# Side-chain swaps in a nanobody against an Oceanithermus cupin

The target is the Cupin 2 conserved barrel domain protein from Oceanithermus.

Target sequence: MEIIDASEATGAPARKVYDHPQGQALMVVLKPGETLRRHTAPVDIFIYVLEGEGVVHVGEASARVRPDLLVPCAAGVPHALENTGEAVLRALVVKLGAG

Starting nanobody, numbered sequentially along its chain: EVQLVESGGGLVQPGGSLRLSCAASGRTSSILKMAWYRQAPGKGRELVAGITSIGSTKYADSVKGRFTISRDNAKNTLYLQMNSLRPEDTAVYYCAAVLPTLTIIKGFSEKDFKYWGQGTLVTVSS

Computed backbone of the complex, before any changes:
Amino acid sequence: MEIIDASEATGAPARKVYDHPQGQALMVVLKPGETLRRHTAPVDIFIYVLEGEGVVHVGEASARVRPDLLVPCAAGVPHALENTGEAVLRALVVKLGAG
Amino acid sequence: EVQLVESGGGLVQPGGSLRLSCAASGRTSSILKMAWYRQAPGKGRELVAGITSIGSTKYADSVKGRFTISRDNAKNTLYLQMNSLRPEDTAVYYCAAVLPTLTIIKGFSEKDFKYWGQGTLVTVSS
């Protein structure tokens, strides 16, 4: 049995906390005003909000997010996450399959 | 609450340039999208250009290559640089803004914009 403590992810907006041939998970930690810049992934992903609030962008669509919201994004579709709140925004990004 | 005030309109000859400004105040840190719309006499209001909080832009086909939208987040100001102006660009130009909601917002549909300025008149006369 392995236990990974993702709360220790520091030093960059996104840190890989799980890396497996069938998928990856990254902890994204954004300070107020920070943004996970727009990019694409070669596999389907989802973004699960753990803490804080902000705005998610998928393609040309956008919405406000809060904890416990899950946002899917198909492979090749641009996505971004903004911290528009006054507290830390924490989200788990899961890549479905090996990129 | 967001308040928007346009400035920079006026009379200009064809081929000339103007820069419009839109000063935003209130809860501006939450603005998701901003846009310039225009309404010519006897016509409906149409999108001219839009910009998102992450810098993505959209332009009407009629203004591509001539107009540039930009936003200065430090000054909470939206700009529209209008070059190579034509008589058909004559209109009242409106600044508009959208705040994010839990509802998904796509593109730059006029119905999603809840905050509007009073407009600034641009006249291009030959």

The structures and binding effects described here may be plausible, but all are computed and none is measured.

## I54L/L102I

What happens when two nanobody residues become their isomers, with I54L in CDR2 and L102I in CDR3?

Prediction: Affinity is expected to fall, so the starting sequence remains the working design, the one each variant is built from and compared with. There, I54 rests against target R38, H57, A80 and E82, and L102 against target R64. The variant cannot be placed reliably, leaving its contacts unknown. Since size and hydrophobicity are preserved, shape may matter at one or both sites.

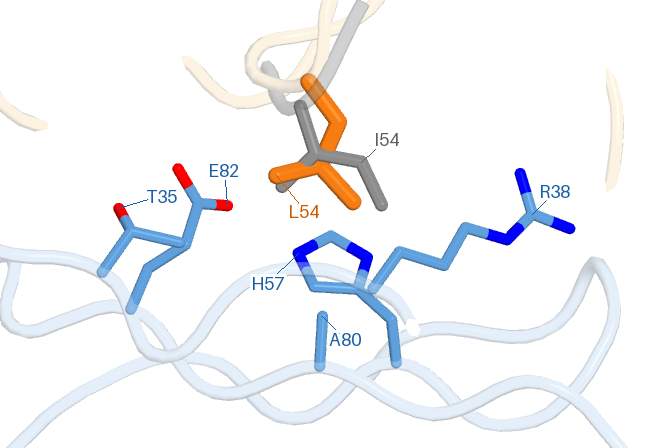
I54L beside target R38, H57, A80 and E82, with the old side chain gray, the new one orange and target residues blue. Throughout, dashed lines are the polar contacts of just the one model drawn; some don't hold up in repeat predictions, and the text doesn't count them.

## I54T/L102Q

How do the same positions respond to polar side chains, with I54T/L102Q?

Prediction: The pair is predicted to destabilize the complex greatly and is dropped. No dependable bound arrangement emerges. Threonine and glutamine offer less nonpolar surface, which could weaken the packing around target H57 and R64, respectively.

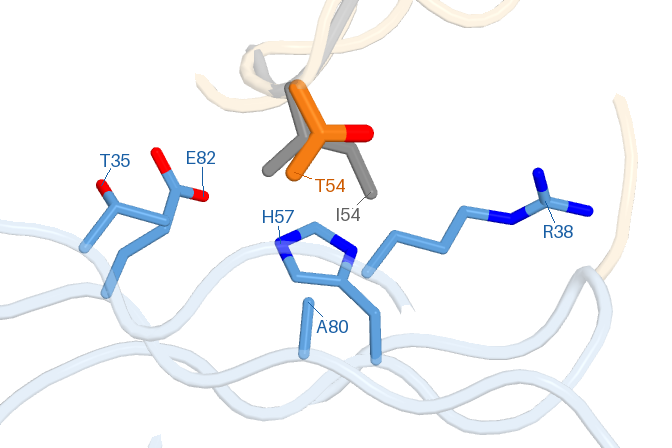
I54T overlaid on the earlier design's pose, near target R38, H57, A80 and E82.

## P100R/T101V

What follows from changing two CDR3 neighbors with P100R/T101V?

Prediction: A large predicted loss leaves the working design unchanged. P100 lies against target V55, and T101 forms a main-chain hydrogen bond with target R64. The variant's placement is uncertain, but a long cation may suit V55 poorly, and removing proline may loosen the loop.

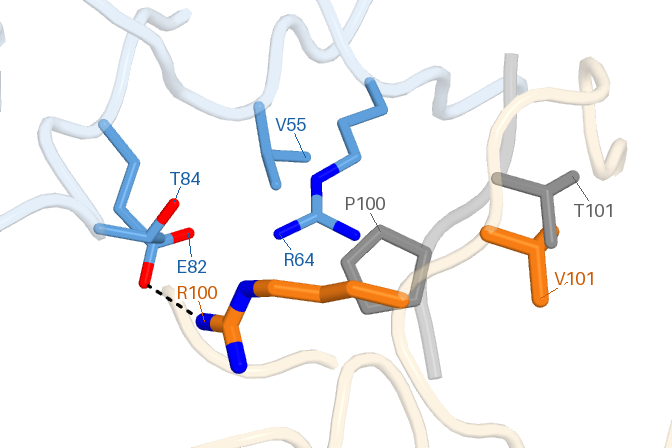
P100R/T101V with target V55, R64, E82 and T84.

## K106W

What does K106W do by trading a flexible cation in CDR3 for an aromatic ring?

Prediction: Predicted affinity increases, and K106W joins the working design. Both lysine and tryptophan contact target A61. The partner is the same, so the likely advantage is that a broad indole covers alanine's small nonpolar surface better.

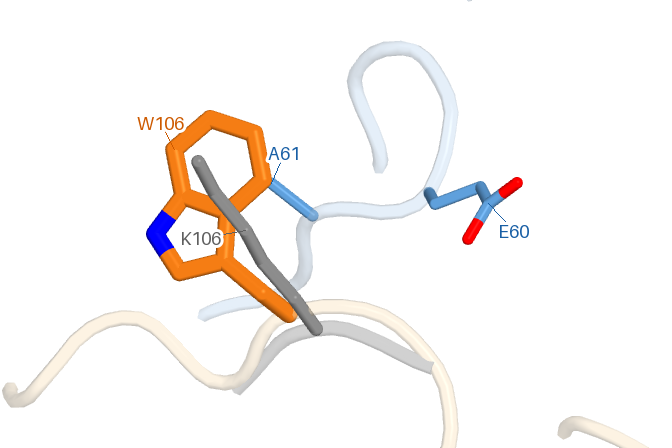
K106W beside target E60 and A61.

## T101K

Does a positive charge in CDR3, introduced by T101K, make a difference?

Prediction: Computed affinity is about the same, and T101 stays. Either residue bonds to target R64 backbone to backbone, an interaction that needs no particular side chain. Nanobody I54 also picks up contact with target A80, without evident benefit.

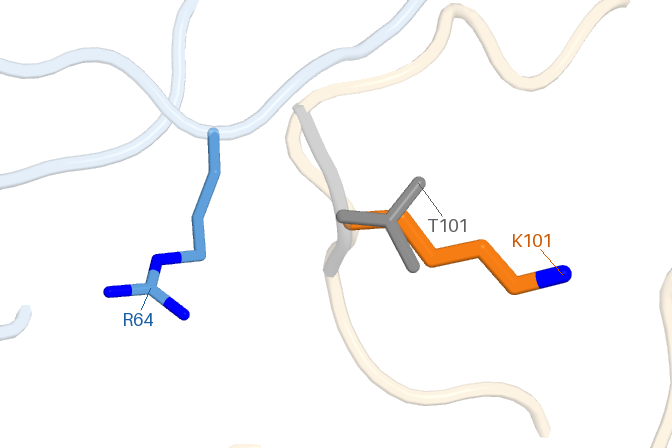
T101K next to target R64.

## I104P/D112Y

How does CDR3 fare with a new proline and one less acid, as I104P/D112Y?

Prediction: The variant comes out ahead in the prediction, and both swaps are carried forward. I104 leans on target A61, whereas P104 only grazes target A61, S62 and A63. Position 112 makes no lasting target contact in either form. These contacts do not explain the gain, though proline might hold the loop in a useful shape.

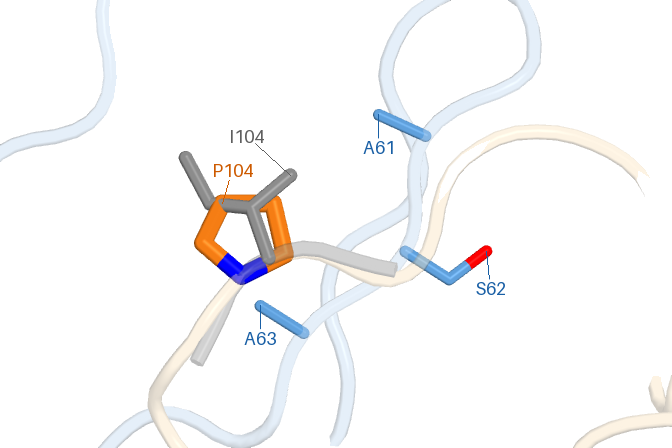
I104P alongside target A61, S62 and A63.

## P104I

What if P104I restores isoleucine while nanobody Y112 stays?

Prediction: The reversal is expected to reduce affinity, so P104 is retained. Proline's glancing contact gives way to firmer packing against target A61, yet the design does worse. This isolates a contribution from proline, perhaps through backbone rigidity, and leaves the value of Y112 unsettled.

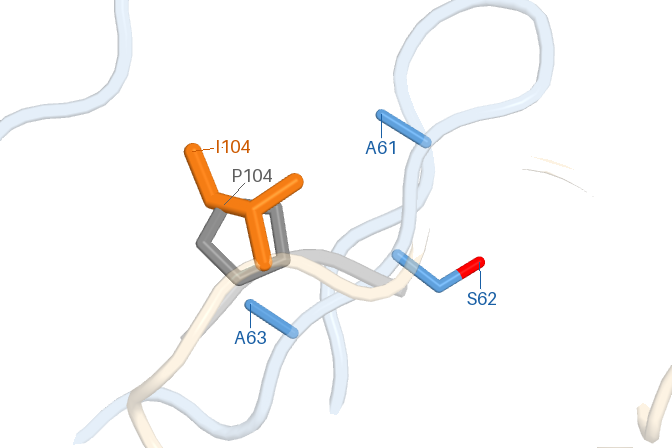
P104I alongside target A61, S62 and A63.

## I54L/P100Q

What comes of pairing I54L in CDR2 with P100Q in CDR3?

Prediction: Predicted affinity decreases sharply, and neither swap is kept. L54 preserves isoleucine's contacts with target H57 and E82 and adds target T35. Q100 still meets target V55 but lacks proline's contact with target R64. Losing the ring may be costly, although I54L could share the blame.

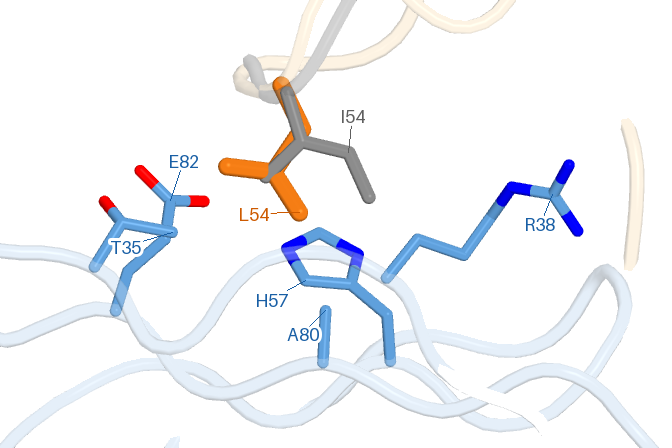
I54L among target T35, R38, H57, A80 and E82.

## L102P/W106K

Where does L102P/W106K lead, adding a proline to CDR3 and bringing back its original lysine?

Prediction: It comes out behind in the prediction and is set aside. P102 contacts target R64 as leucine does, and K106 reaches target E60 as well as tryptophan's partner, A61. Nanobody P100 even gains a backbone hydrogen bond to target R64. Extra contacts need not mean a better fit, and the result agrees with the earlier preference for tryptophan.

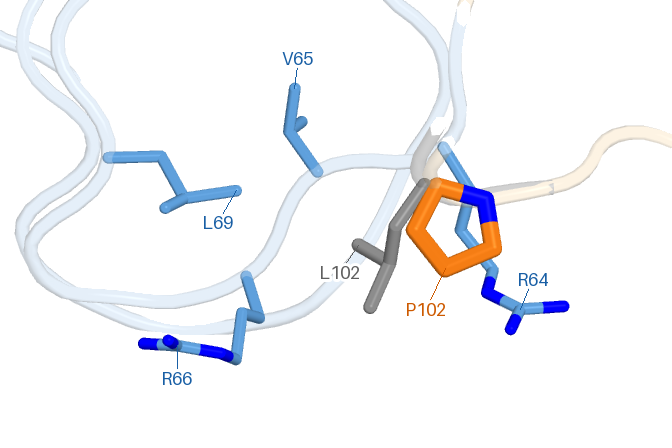
L102P near target R64, V65, R66 and L69.

## T101V/L102P

With nanobody W106 in place, what is the effect of T101V/L102P?

Prediction: These swaps are predicted to destabilize the complex, so the working design stands. V101 keeps threonine's main-chain bond to target R64. Leucine's packing against that arginine, however, shrinks to a faint touch of P102 on target A63 and R64. Position 102 is thus the likelier cause, though it is not tested alone.

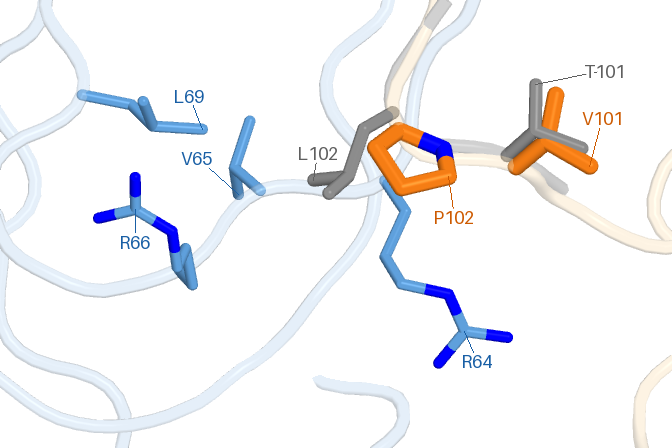
T101V/L102P near target R64, V65, R66 and L69.

## L102P/I105V

And if L102P comes with I105V, which shortens another CDR3 side chain?

Prediction: The predicted loss is large, and the pair is discarded. P102 again merely brushes target A63 and R64, in place of leucine's steady contact with R64. V105 retains isoleucine's backbone bond to target S62. The extra carbon of isoleucine may support the loop, but the contacts do not explain the size of the drop.

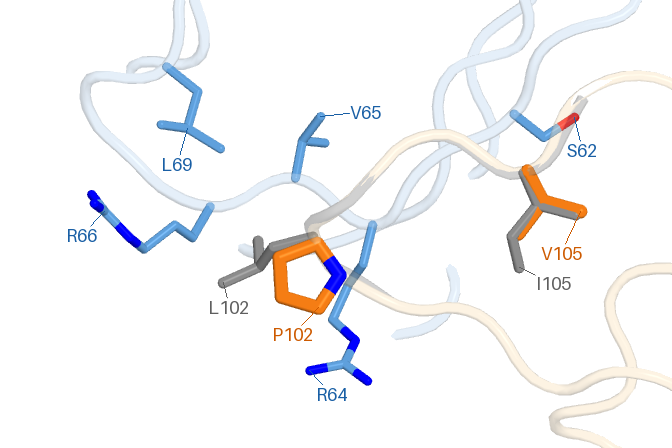
L102P/I105V with target S62, R64, R66 and L69.

## T101W/W106L

What happens when T101W/W106L moves the tryptophan to another place in CDR3?

Prediction: The variant falls far behind in the prediction and is not adopted. In the working design, T101 bonds to the backbone of target R64 and W106 covers target A61. The new complex is too uncertain to read. Leucine may cover A61 less well, or a bulky W101 may crowd the loop.

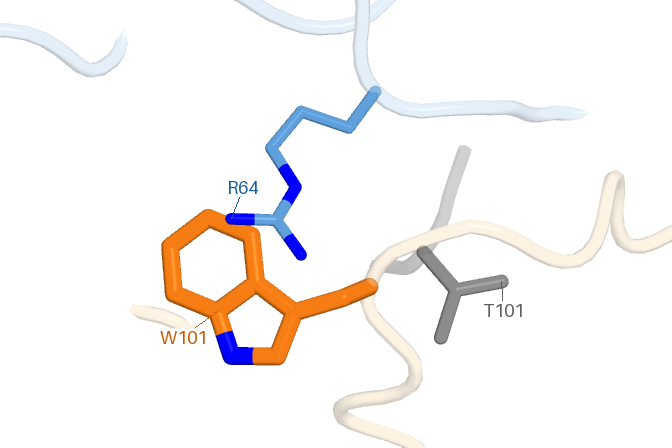
T101W superimposed on the earlier design's pose, beside target R64.

## T101K with P104 and Y112 present

Does T101K behave differently now that the nanobody carries P104 and Y112?

Prediction: Once more, predicted affinity is essentially level, and threonine is kept. The main-chain bond to target R64 persists with lysine, supporting the idea that this position works chiefly through its backbone.

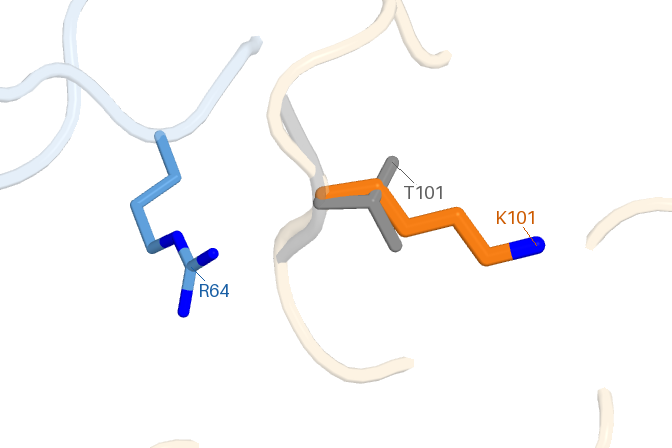
T101K next to target R64.

## S30R/F113M

What do S30R in CDR1 and F113M in CDR3 do together?

Prediction: They are expected to enhance affinity, and both enter the working design. Neither S30 nor F113 engages the target consistently, nor does M113. R30 sits close to target R64, where like charges would ordinarily repel. The contacts therefore offer no explanation, and neither swap can be credited alone.

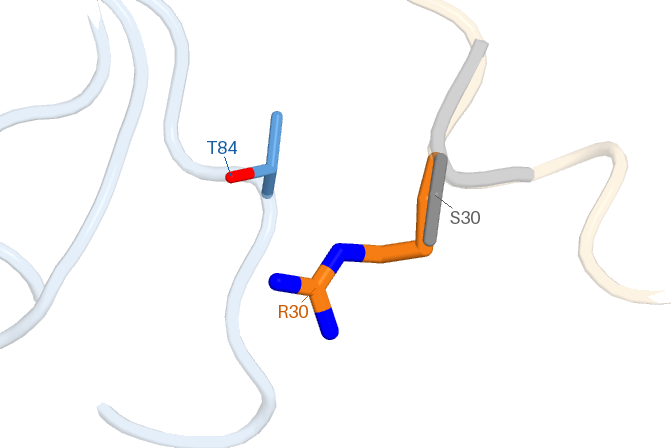
S30R shown with target T84.

## S53Y

How does CDR2 respond when S53Y puts its hydroxyl on a large ring?

Prediction: Predicted affinity drops steeply, so S53 remains. Serine hydrogen-bonds to target E82, while the tyrosine variant has no trustworthy modelled position. Tyrosine holds its hydroxyl much farther from the backbone, so it probably cannot reproduce that bond and may crowd the site.

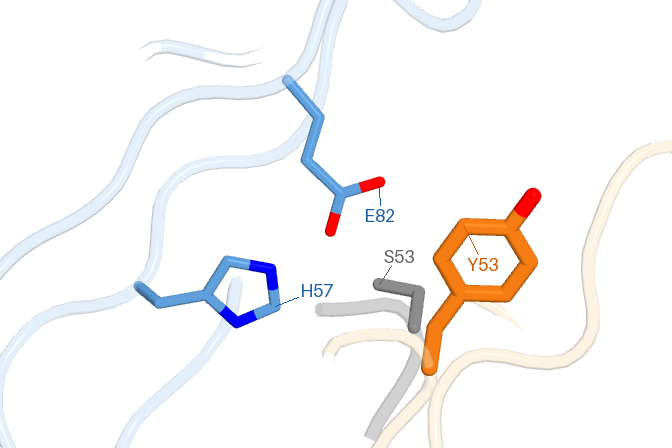
S53Y beside target H57 and E82.

## K58H/G107K

What results from shifting a positive charge from CDR2 to CDR3 with K58H/G107K?

Prediction: The pair is expected to reduce affinity severely and is left behind. Both original residues engage target E60, K58 through a salt bridge and G107 through a bond between backbones. The new contacts cannot be assigned. Histidine, shorter and mostly neutral, would likely weaken the bridge, and lysine may not fit where glycine does.

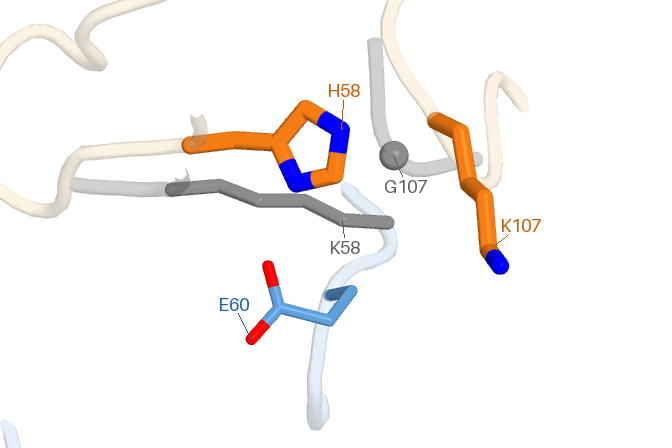
K58H/G107K around target E60.

## S56Q

Does a longer polar side chain in CDR2, from S56Q, change anything?

Prediction: The two designs roughly tie in the prediction, and S56 stays. Serine scarcely reaches target R38, whereas glutamine settles against it. The added contact with this loop residue may only just repay the cost of ordering flexible side chains.

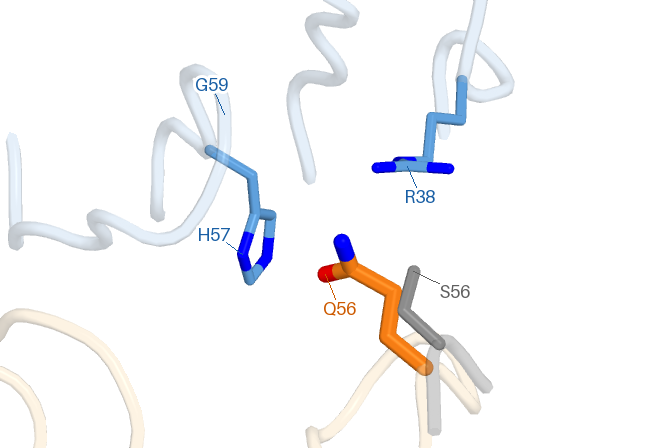
S56Q near target R38, H57 and G59.

## K58R/L102D

What about K58R/L102D, which exchanges one base for another in CDR2 and puts an acid in CDR3?

Prediction: A large predicted loss rules the pair out. R58 maintains lysine's salt bridge to target E60, and D102 replaces leucine's packing against target R64 with a salt bridge. Meanwhile, nanobody P100 loses its contact with R64. Nonpolar contact along this arginine may be worth more than pairing its charge, though K58R could also contribute.

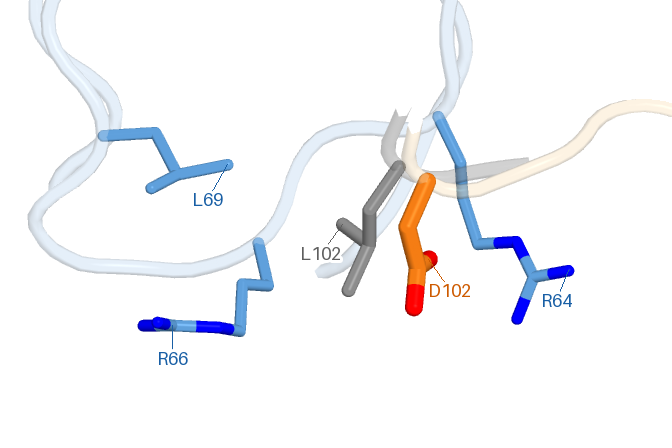
L102D with target R64, R66 and L69.

## I54Y/G107L

How does added bulk in CDR2 and CDR3 play out with I54Y/G107L?

Prediction: It is predicted to destabilize the complex strongly, and the working design is unchanged. I54 nestles among target R38, H57 and E82, and G107 bonds to the backbone of target E60. Where the variant would sit is unclear. Crowding at either site is plausible, as is the loss of a backbone shape that glycine allows.

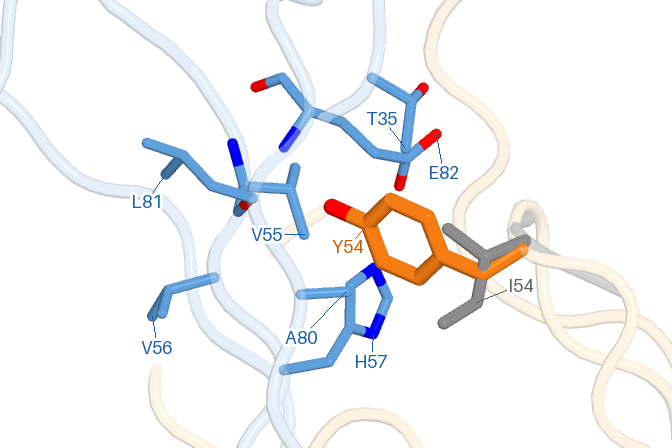
I54Y laid over the earlier design's pose, near target T35, V55, H57, A80 and E82.

## What the predictions favor against this target

The best design overall carries S30R/I104P/K106W/D112Y/F113M. It comes out far ahead of the start in the prediction, with moderate confidence in its modelled interface.

Final sequence: EVQLVESGGGLVQPGGSLRLSCAASGRTSRILKMAWYRQAPGKGRELVAGITSIGSTKYADSVKGRFTISRDNAKNTLYLQMNSLRPEDTAVYYCAAVLPTLTPIWGFSEKYMKYWGQGTLVTVSS

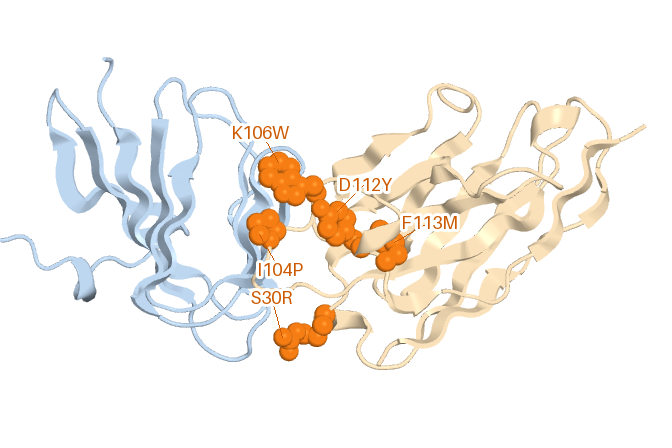
The whole final complex, with the target pale blue, the nanobody pale orange and side chains that differ from the start as orange spheres.

The predictions favor a CDR3 that runs along target residues E60 to R64, with nanobody T101, I105 and G107 bonding backbone to backbone with target R64, S62 and E60, respectively. Nonpolar side chains flank these bonds: W106 on target A61, L102 on target R64, P100 on target V55 and R64, and L32 of CDR1 on target S62. Single swaps support tryptophan over lysine at 106 and proline over isoleucine at 104, while position 101 accepts threonine or lysine.

In CDR2, the favored arrangement has a small hydrogen-bonding S53 facing target E82 and a branched, nonpolar I54 among target R38, H57 and E82. Target E60 is held by two nanobody lysines, K58 through a salt bridge and K33 of CDR1 through a hydrogen bond to the glutamate's backbone. Nanobody R30, Y112 and M113 arrive in paired swaps, so their individual worth is unknown.

The predictions argue directly against tyrosine at nanobody position 53. On the weaker evidence of paired swaps, they also discourage replacing I54 or P100, putting proline or a polar residue at 102, shortening I105, or giving G107 a side chain. An added contact, even a salt bridge, is not enough to ensure higher predicted affinity.